# Editing a minibinder against a bacterial DUF4265 protein

The target was a bacterial DUF4265 domain-containing protein: MQPPKGFRLMGQTVKVYFRLVQDEDGYPPVAVESVWAQPTTRASEFVLDNLPFFAREATLGDTVLVREEDGHLWFEQVVHRSRNSLVRVVFFDRACVERVNNQLVALGCSTEYIKAHNLLAASIPENVNLRDVQDYLQAEASEGAIDYEEPILRQ

The starting binder was a 66-residue minibinder: QSLSSSFALQQKFMNKYDIFEIEDDEELLARLEEMKREVEEAGDSRLDGLLNYLDRQIEETRERLQ

In silico complex, binder last:
């Protein structure tokens, strides 16, 4: 459970919850994912403030519409798309996590790593050339210690 | 998505076997061989990248054990 972010005043972060549809193979491994978000001047709209590891509908910087149900703010739809792309890396070999993270950061990405799932999520902002990131990840995948996906491309 | 991508299916296997916390090479080899058996039994080309990695890791682990 994430620690509290303080009080429910304007400007405080909240969690937006995504219902995840699990496929026949049981992927993703969880049915619900939460993502931190910042309030906007519109009561039911929030700007995502970190990276989803499993959700495919929205990413960092998107403004999302939510609906409150059972004490949670549930994702309904994206109302404004940021220019950030989202990629994810699965590691077969944990020895390369630091190298991959550092290179993605050096290219200009923001990254988050979740050890429990061997996943790194990276946001690729508008000013970072998507092709450079793709070329790097393809080179690492060809070495055989990772695979990657591109759930959201905004360039 | 009704079927997992290669990424998703391979991530699922990596989570299930949790090989990164195994420090003993004999235990690691046994776990890698168990994982490889399940990957081979699936017979699914979406797992080809993982299977290739497992083959290399099994060989390297055997070499460390002599």
């Amino acid at each position: 459970m994430q620690p509290p972010k303080g009080f429910r005043l304007m400007g405080q972060t909240v969690k937006v919850y995504f219902r995840l549809v699990q496929d026949e193979d049981g992927y993703p491994p969880v049915a619900v994912e939460s993502v931190w978000a910042q309030p906007t001047t519109r009561a039911s709209e929030f700007v995502l403030d970190n990276l989803p590891f499993f959700a495919r509908e929205a990413t960092l910087g998107d403004t999302v519409l939510v609906r409150e149900e059972d004490g949670h703010l549930w994702f309904e739809q994206v109302v404004h798309r940021s220019r950030n792309s989202l990629v994810r890396v699965v590691f077969f070999d944990r020895a390369c996590v630091e190298r991959v993270n550092n290179q993605l950061v050096a290219l200009g990405c923001s990254t988050e790593y979740i050890k429990a799932h061997n996943l790194l999520a990276a946001s690729i902002p508008e000013n970072v050339n998507l092709r450079d990131v793709q070329d790097y990840l393809q080179a690492e995948a060809s070495e055989g210690a990772i695979d990657y996906e591109e759930p959201i491309l905004r360039q | 998505q009704s079927l997992s991508s290669s990424f998703a299916l391979q991530q699922k296997f990596m989570n299930k076997y949790d090989i990164f916390e195994i420090e003993d090479d004999e235990e690691l080899l046994a776990r890698l061989e168990e994982m490889k058996r399940e990957v081979e039994e699936a017979g699914d080309s979406r797992l080809d990248g993982l299977l290739n990695y497992l083959d290399r890791q099994i060989e390297e682990t055997r070499e460390r054990l002599q």

The site centered on the target's strands at Arg88 to Phe91, Leu119 and Asp147 to Glu149. One target loop supplied Asp23, Asp25 and Tyr27, and another supplied Phe92 and Asp93, next to Arg94. The binder met this surface with its first and third helices and nearby loops.

Every structure and binding effect here was computed, with nothing measured. Each step edited the baseline, meaning the best design so far. Edited residues belong to the binder, and their contact partners to the target.

## Step 1: Phe7Trp and Gln11Met

Phe7, in the first helix, lay against Arg88 to Val90, Leu119 and Asp147 to Glu149. Gln11, a turn along, touched Tyr27, Val90 and Leu119 and hydrogen-bonded to the His117 backbone.

The predicted effect on binding was a large reduction, and the binder could not be placed reliably. Tryptophan may have been too bulky for the strands, though methionine could share the blame.

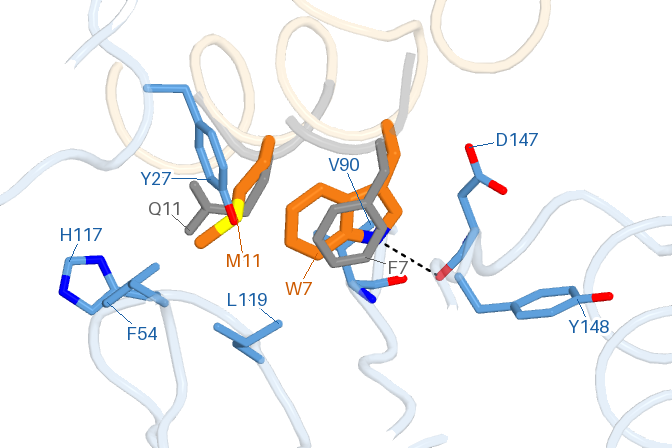
Phe7Trp and Gln11Met near target Tyr27, Val90 and Leu119, with old side chains gray, new ones orange and target residues blue. In every panel, a dashed line is a polar contact in that particular model; the description keeps to bonds found in a majority of the models.

## Step 2: Ser2Leu and Arg56Ile

Ser2, near the binder's N-terminus, grazed Asp23 and Glu24. Arg56, in the third helix, brushed Glu143 to Ala145.

Binding was expected to stay about level, so the baseline stood. Leu2 remained peripheral and Ile56 made no lasting contact, suggesting little was at stake at either position.

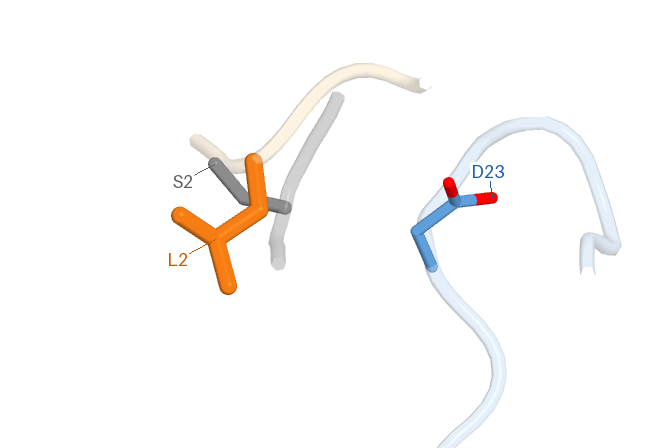
Ser2Leu beside target Asp23.

## Step 3: Leu3Tyr, Arg46Gln and Leu50Tyr

Leu3 skimmed Asp23 and Glu24, the loop residue Arg46 formed a salt bridge with Asp25, and Leu50, in the third helix, rested on Phe92.

Carrying these edits, the binder was predicted to bind far worse, with no dependable pose. Removing the charge pair or crowding Phe92 could each have contributed.

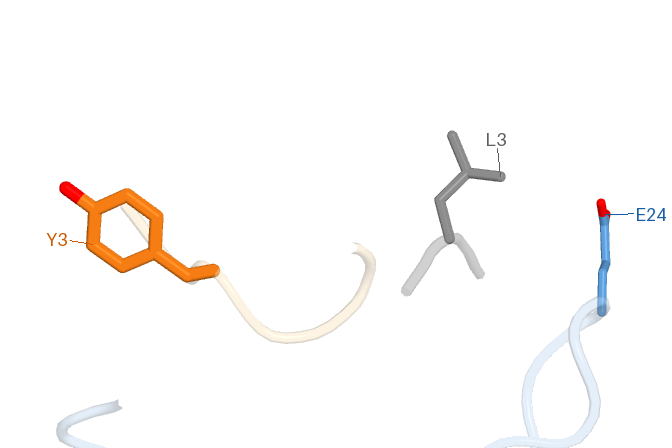
Leu3Tyr near target Glu24, with the variant laid onto the earlier design's pose.

## Step 4: Ser4Met, Gln10Met and Gln11Leu

Ser4 hydrogen-bonded to Asp23 and Asp25. Gln10 touched Phe92 and hydrogen-bonded to Asp147, while Gln11 reached the His117 backbone.

The modelled interaction was undermined. Met10 and Leu11 kept nonpolar contacts, but Met4 only brushed the aspartates. All three positions lost their hydrogen bonds, a plausible cost beside acidic partners.

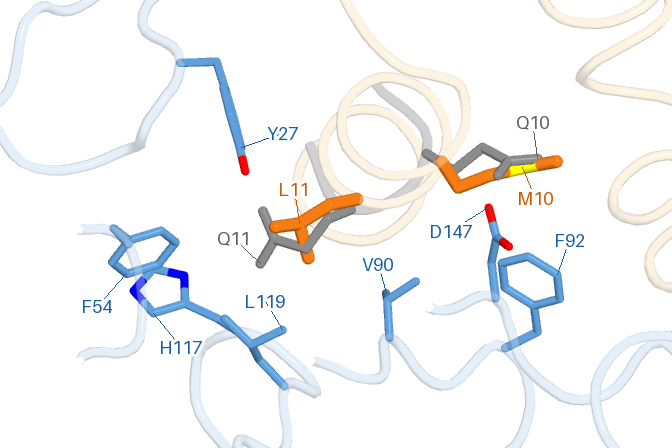
Gln11Leu and Gln10Met near target Tyr27, Val90, Phe92 and Asp147.

## Step 5: Ser2Gly, Phe7Leu and Leu50Val

Ser2 sat at the fringe, Phe7 covered the strands and Leu50 met Phe92.

Predicted affinity went down sharply, and no trustworthy pose emerged. Each edit shrank a side chain, and leucine may have been a poor substitute for the broad ring at position 7.

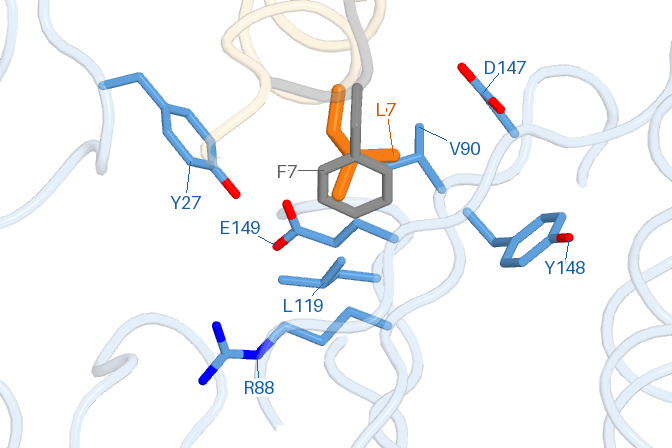
Phe7Leu among target Arg88, Val90, Leu119 and Tyr148.

## Step 6: Phe7Tyr and Gln10Asn

Phe7 lay across the strands, with Gln10 spanning Phe92 and Asp147 nearby.

The computed effect was an improvement, making this the new baseline. Tyr7 kept the strand contacts except Leu119, and its backbone hydrogen-bonded to Asp147. Asn10 retained both partners, and the binder's Ser6 also bonded to Asp147. The shorter amide may have let the helix settle closer, though neither edit was tested alone.

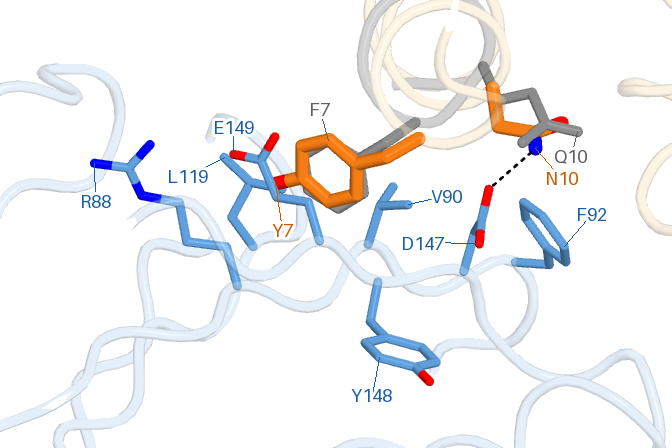
Phe7Tyr and Gln10Asn near target Val90, Phe92 and Asp147.

## Step 7: Ser2Arg, Leu3Phe and Lys12Arg

Ser2 had no persistent partner, Leu3 grazed Asp23, and Lys12, in the first helix, formed a salt bridge with Asp25.

Binding was expected to decrease. Arg12 preserved the bridge, while Arg2 and Phe3 found no stable partners, so the contacts offered little explanation.

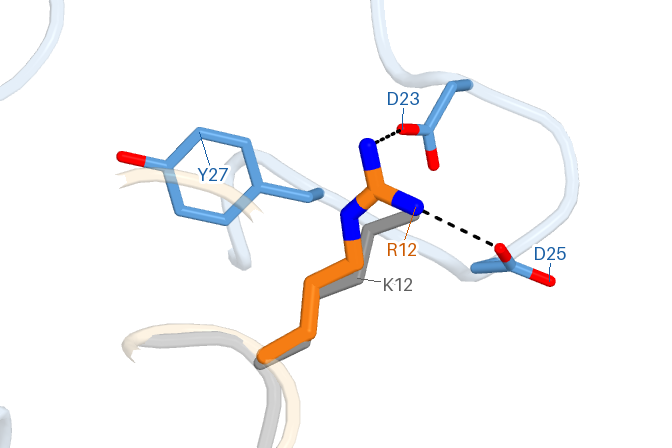
Lys12Arg near target Asp23, Asp25 and Tyr27.

## Step 8: Tyr7Phe and Tyr53Phe

Tyr7 covered the strands. Tyr53, in the third helix, leaned on Phe92 and Asp93 and hydrogen-bonded to the Phe92 backbone.

Without these two hydroxyls, the binder was predicted to bind much like the baseline, which stayed in place. Phe7 regained Leu119 and kept the backbone bond to Asp147, while Phe53 held its packing but lost its hydrogen bond. The rings apparently mattered more than their hydroxyls.

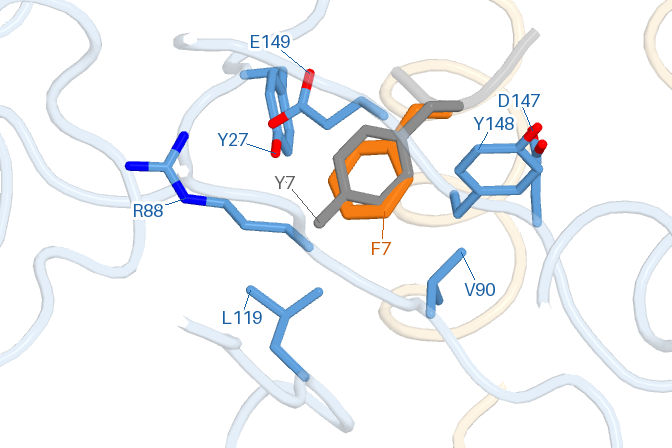
Tyr7Phe among target Val90, Leu119 and Asp147.

## Step 9: Gln11Val and Tyr53Phe

Gln11 now touched Tyr27 and Val90 and hydrogen-bonded to the former. Tyr53 still lay against Phe92 and Asp93.

The modelled interaction was reinforced, and both edits entered the baseline. Val11 nestled against Tyr27, Val90 and Leu119, while Phe53 kept its packing. A compact nonpolar side chain probably suited that hydrophobic patch. Step 8 hinted that valine drove the gain, without isolating it.

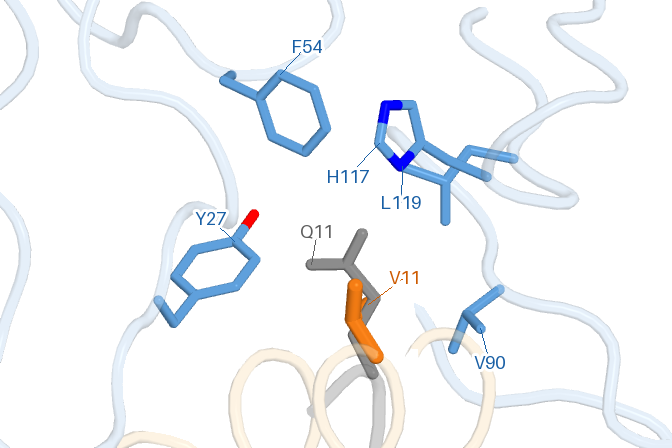
Gln11Val near target Tyr27, Val90 and Leu119.

## Step 10: Tyr7Lys and Leu9Gln

Tyr7 contacted the strands and now Tyr27, while Leu9 touched Asp25.

Predicted affinity fell steeply, leaving the binder's position uncertain. The likelier culprit was lysine, which replaced a flat ring with a flexible, charged chain near Arg88.

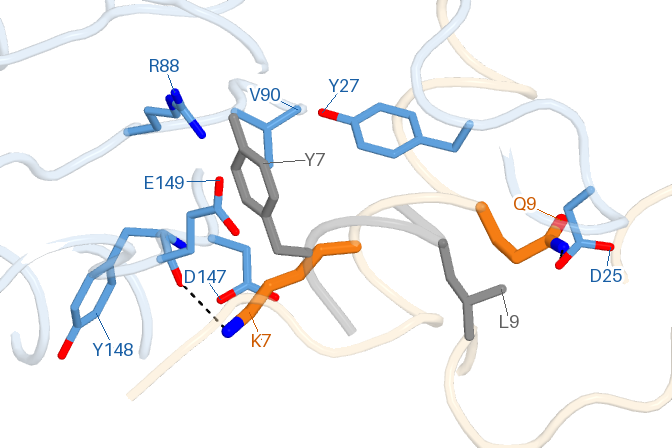
Tyr7Lys and Leu9Gln near target Asp25, Arg88 and Val90.

## Step 11: Tyr7His, Glu21Asp and Phe53Asp

Tyr7 lay on the strands, the loop residue Glu21 paired with Arg94, and Phe53 covered Phe92 and Asp93.

The computed effect was a reduction in binding. Asp21 bridged both Arg94 and Lys115, but the smaller His7 lost Tyr27, and Asp53 put a negative charge beside Asp93. Repulsion and thinner packing may have outweighed the added charge pairing.

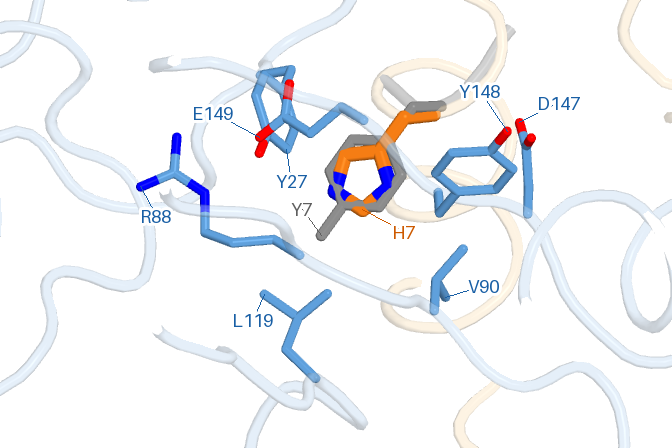
Tyr7His among target Tyr27, Arg88, Val90 and Asp147.

## Step 12: Ser4Asn and Leu50Phe

Ser4 hydrogen-bonded to Asp23 and Asp25, and Leu50 sat against Phe92.

Binding was expected to decrease greatly. Phe50 still met Phe92, but Asn4 left the acidic loop and hovered near Glu149 and Glu150. That suggested a shifted binder, which either larger side chain could have caused.

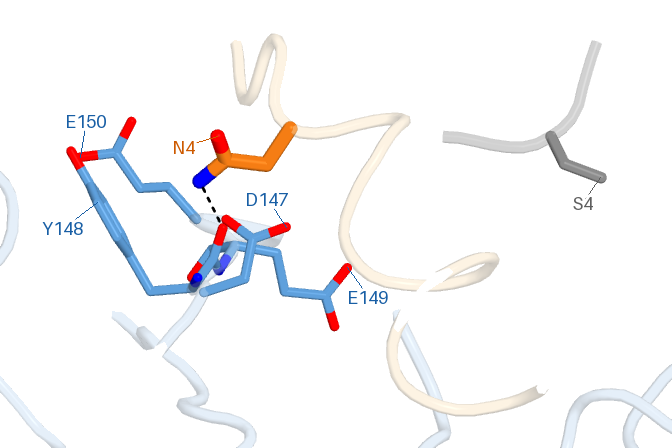
Ser4Asn near target Glu149 and Glu150, with the old binder laid onto the new pose.

## Step 13: Asn10Ile and Leu50Ile

Both Asn10 and Leu50 touched Phe92, and Asn10 also hydrogen-bonded to Asp147.

With two isoleucines, the binder was predicted to bind worse. Both kept Phe92 and Ile10 added Val90, but the bond to Asp147 vanished. As in step 4, a nonpolar residue at position 10 may have left that carboxylate short of a partner.

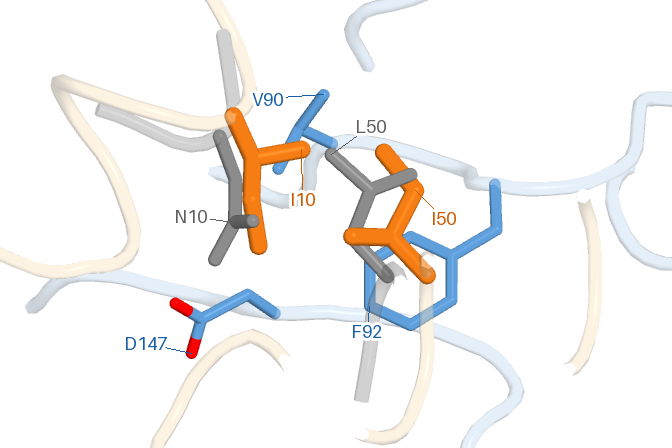
Asn10Ile and Leu50Ile near target Val90, Phe92 and Asp147.

## Step 14: Phe20Asn

Phe20, in the loop after the first helix, lay against Phe92, Asp93, Arg94 and Asn118.

The modelled interaction was strengthened, and this lone edit joined the baseline. Asn20 hydrogen-bonded to the backbone of Phe92 and Arg94, and its own backbone bonded to Arg94 too. Exposed backbone groups offer polar partners that an amide can satisfy and a phenyl ring cannot, which likely explained the gain.

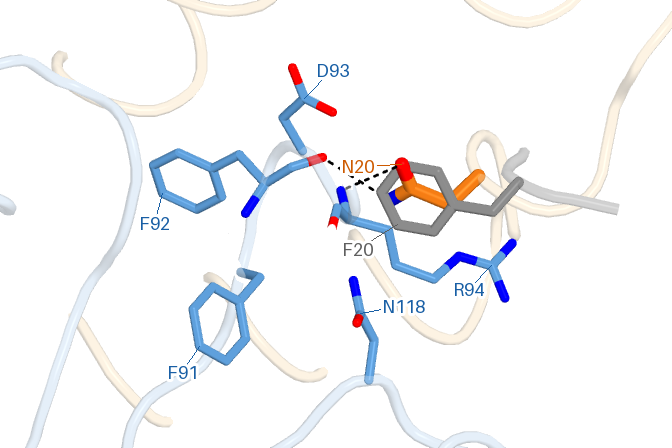
Phe20Asn beside target Phe92, Asp93, Arg94 and Asn118.

## Step 15: Glu21Leu and Phe53Ile

Glu21 formed a salt bridge with Arg94, and Phe53 rested on Phe92 and Asp93.

Predicted affinity went down. Leu21 only grazed Arg94, Ile53 traded Asp93 for Gly144, and the binder's Asn20 lost its bond to Phe92. Together, the edits seemed to loosen the hold on this loop.

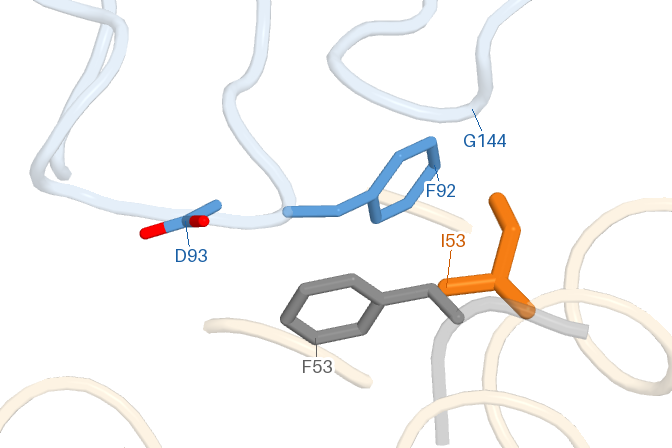
Phe53Ile near target Phe92, Asp93 and Gly144.

## Step 16: Tyr7Phe, Lys12Met and Asn52Ile

Tyr7 covered the strands, Lys12 paired with Asp25, and Asn52, in the third helix, had no regular partner.

The computed effect was an improvement, and all three edits were kept. Phe7 added Tyr27 and Leu119, Met12 gave up the salt bridge to lie against Gly26 and Tyr27, and Ile52 reached Gly144. The binder's Arg56 also bonded to the Glu143 backbone. Broader nonpolar contact probably helped, though the credit could not be divided.

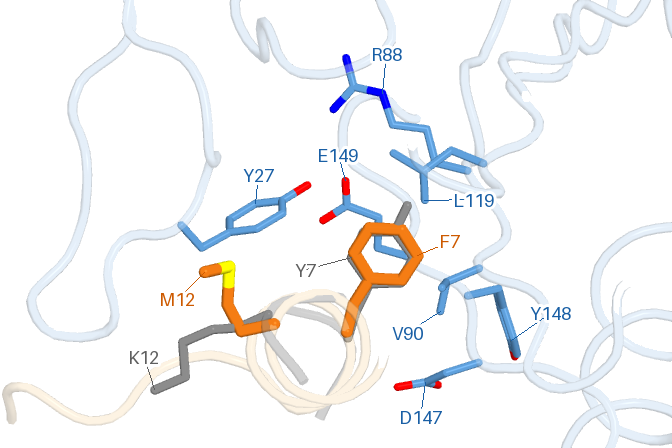
Tyr7Phe and Lys12Met near target Tyr27, Val90 and Leu119.

## What this target wants from a binder

The best design overall came from step 16: QSLSSSFALNVMFMNKYDINEIEDDEELLARLEEMKREVEEAGDSRLDGLLIFLDRQIEETRERLQ

It carried Gln10Asn, Gln11Val, Lys12Met, Phe20Asn, Asn52Ile and Tyr53Phe, with position 7 back at phenylalanine. It was predicted to bind far better than the start, with a confidently modelled interface.

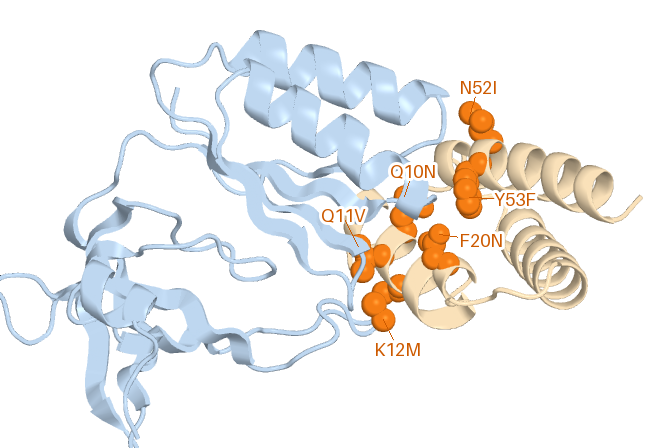
The final complex, with the target pale blue, the binder pale orange and side chains that differ from the start as orange spheres.

The predictions favored phenylalanine or tyrosine at binder position 7, across the target's strands, and compact valine at 11, against Tyr27 and Val90. Around the target's Phe92, they favored leucine at 50 and an aromatic ring at 53. Nonpolar residues at 12 and 52 extended the contact in the best design.

Polar parts of the target were best matched by Ser4 at Asp23 and Asp25, Asn10 at Asp147, an acidic residue at 21 for Arg94, and Asn20 along the Phe92 to Arg94 backbone. Only the last was isolated by a single edit.

The predictions argued against tryptophan, leucine, lysine or histidine at 7, replacing Ser4 or Leu50, nonpolar residues at 10 or 21, and a negative charge facing Asp93. Each came bundled with other edits, so these cautions remain inferences.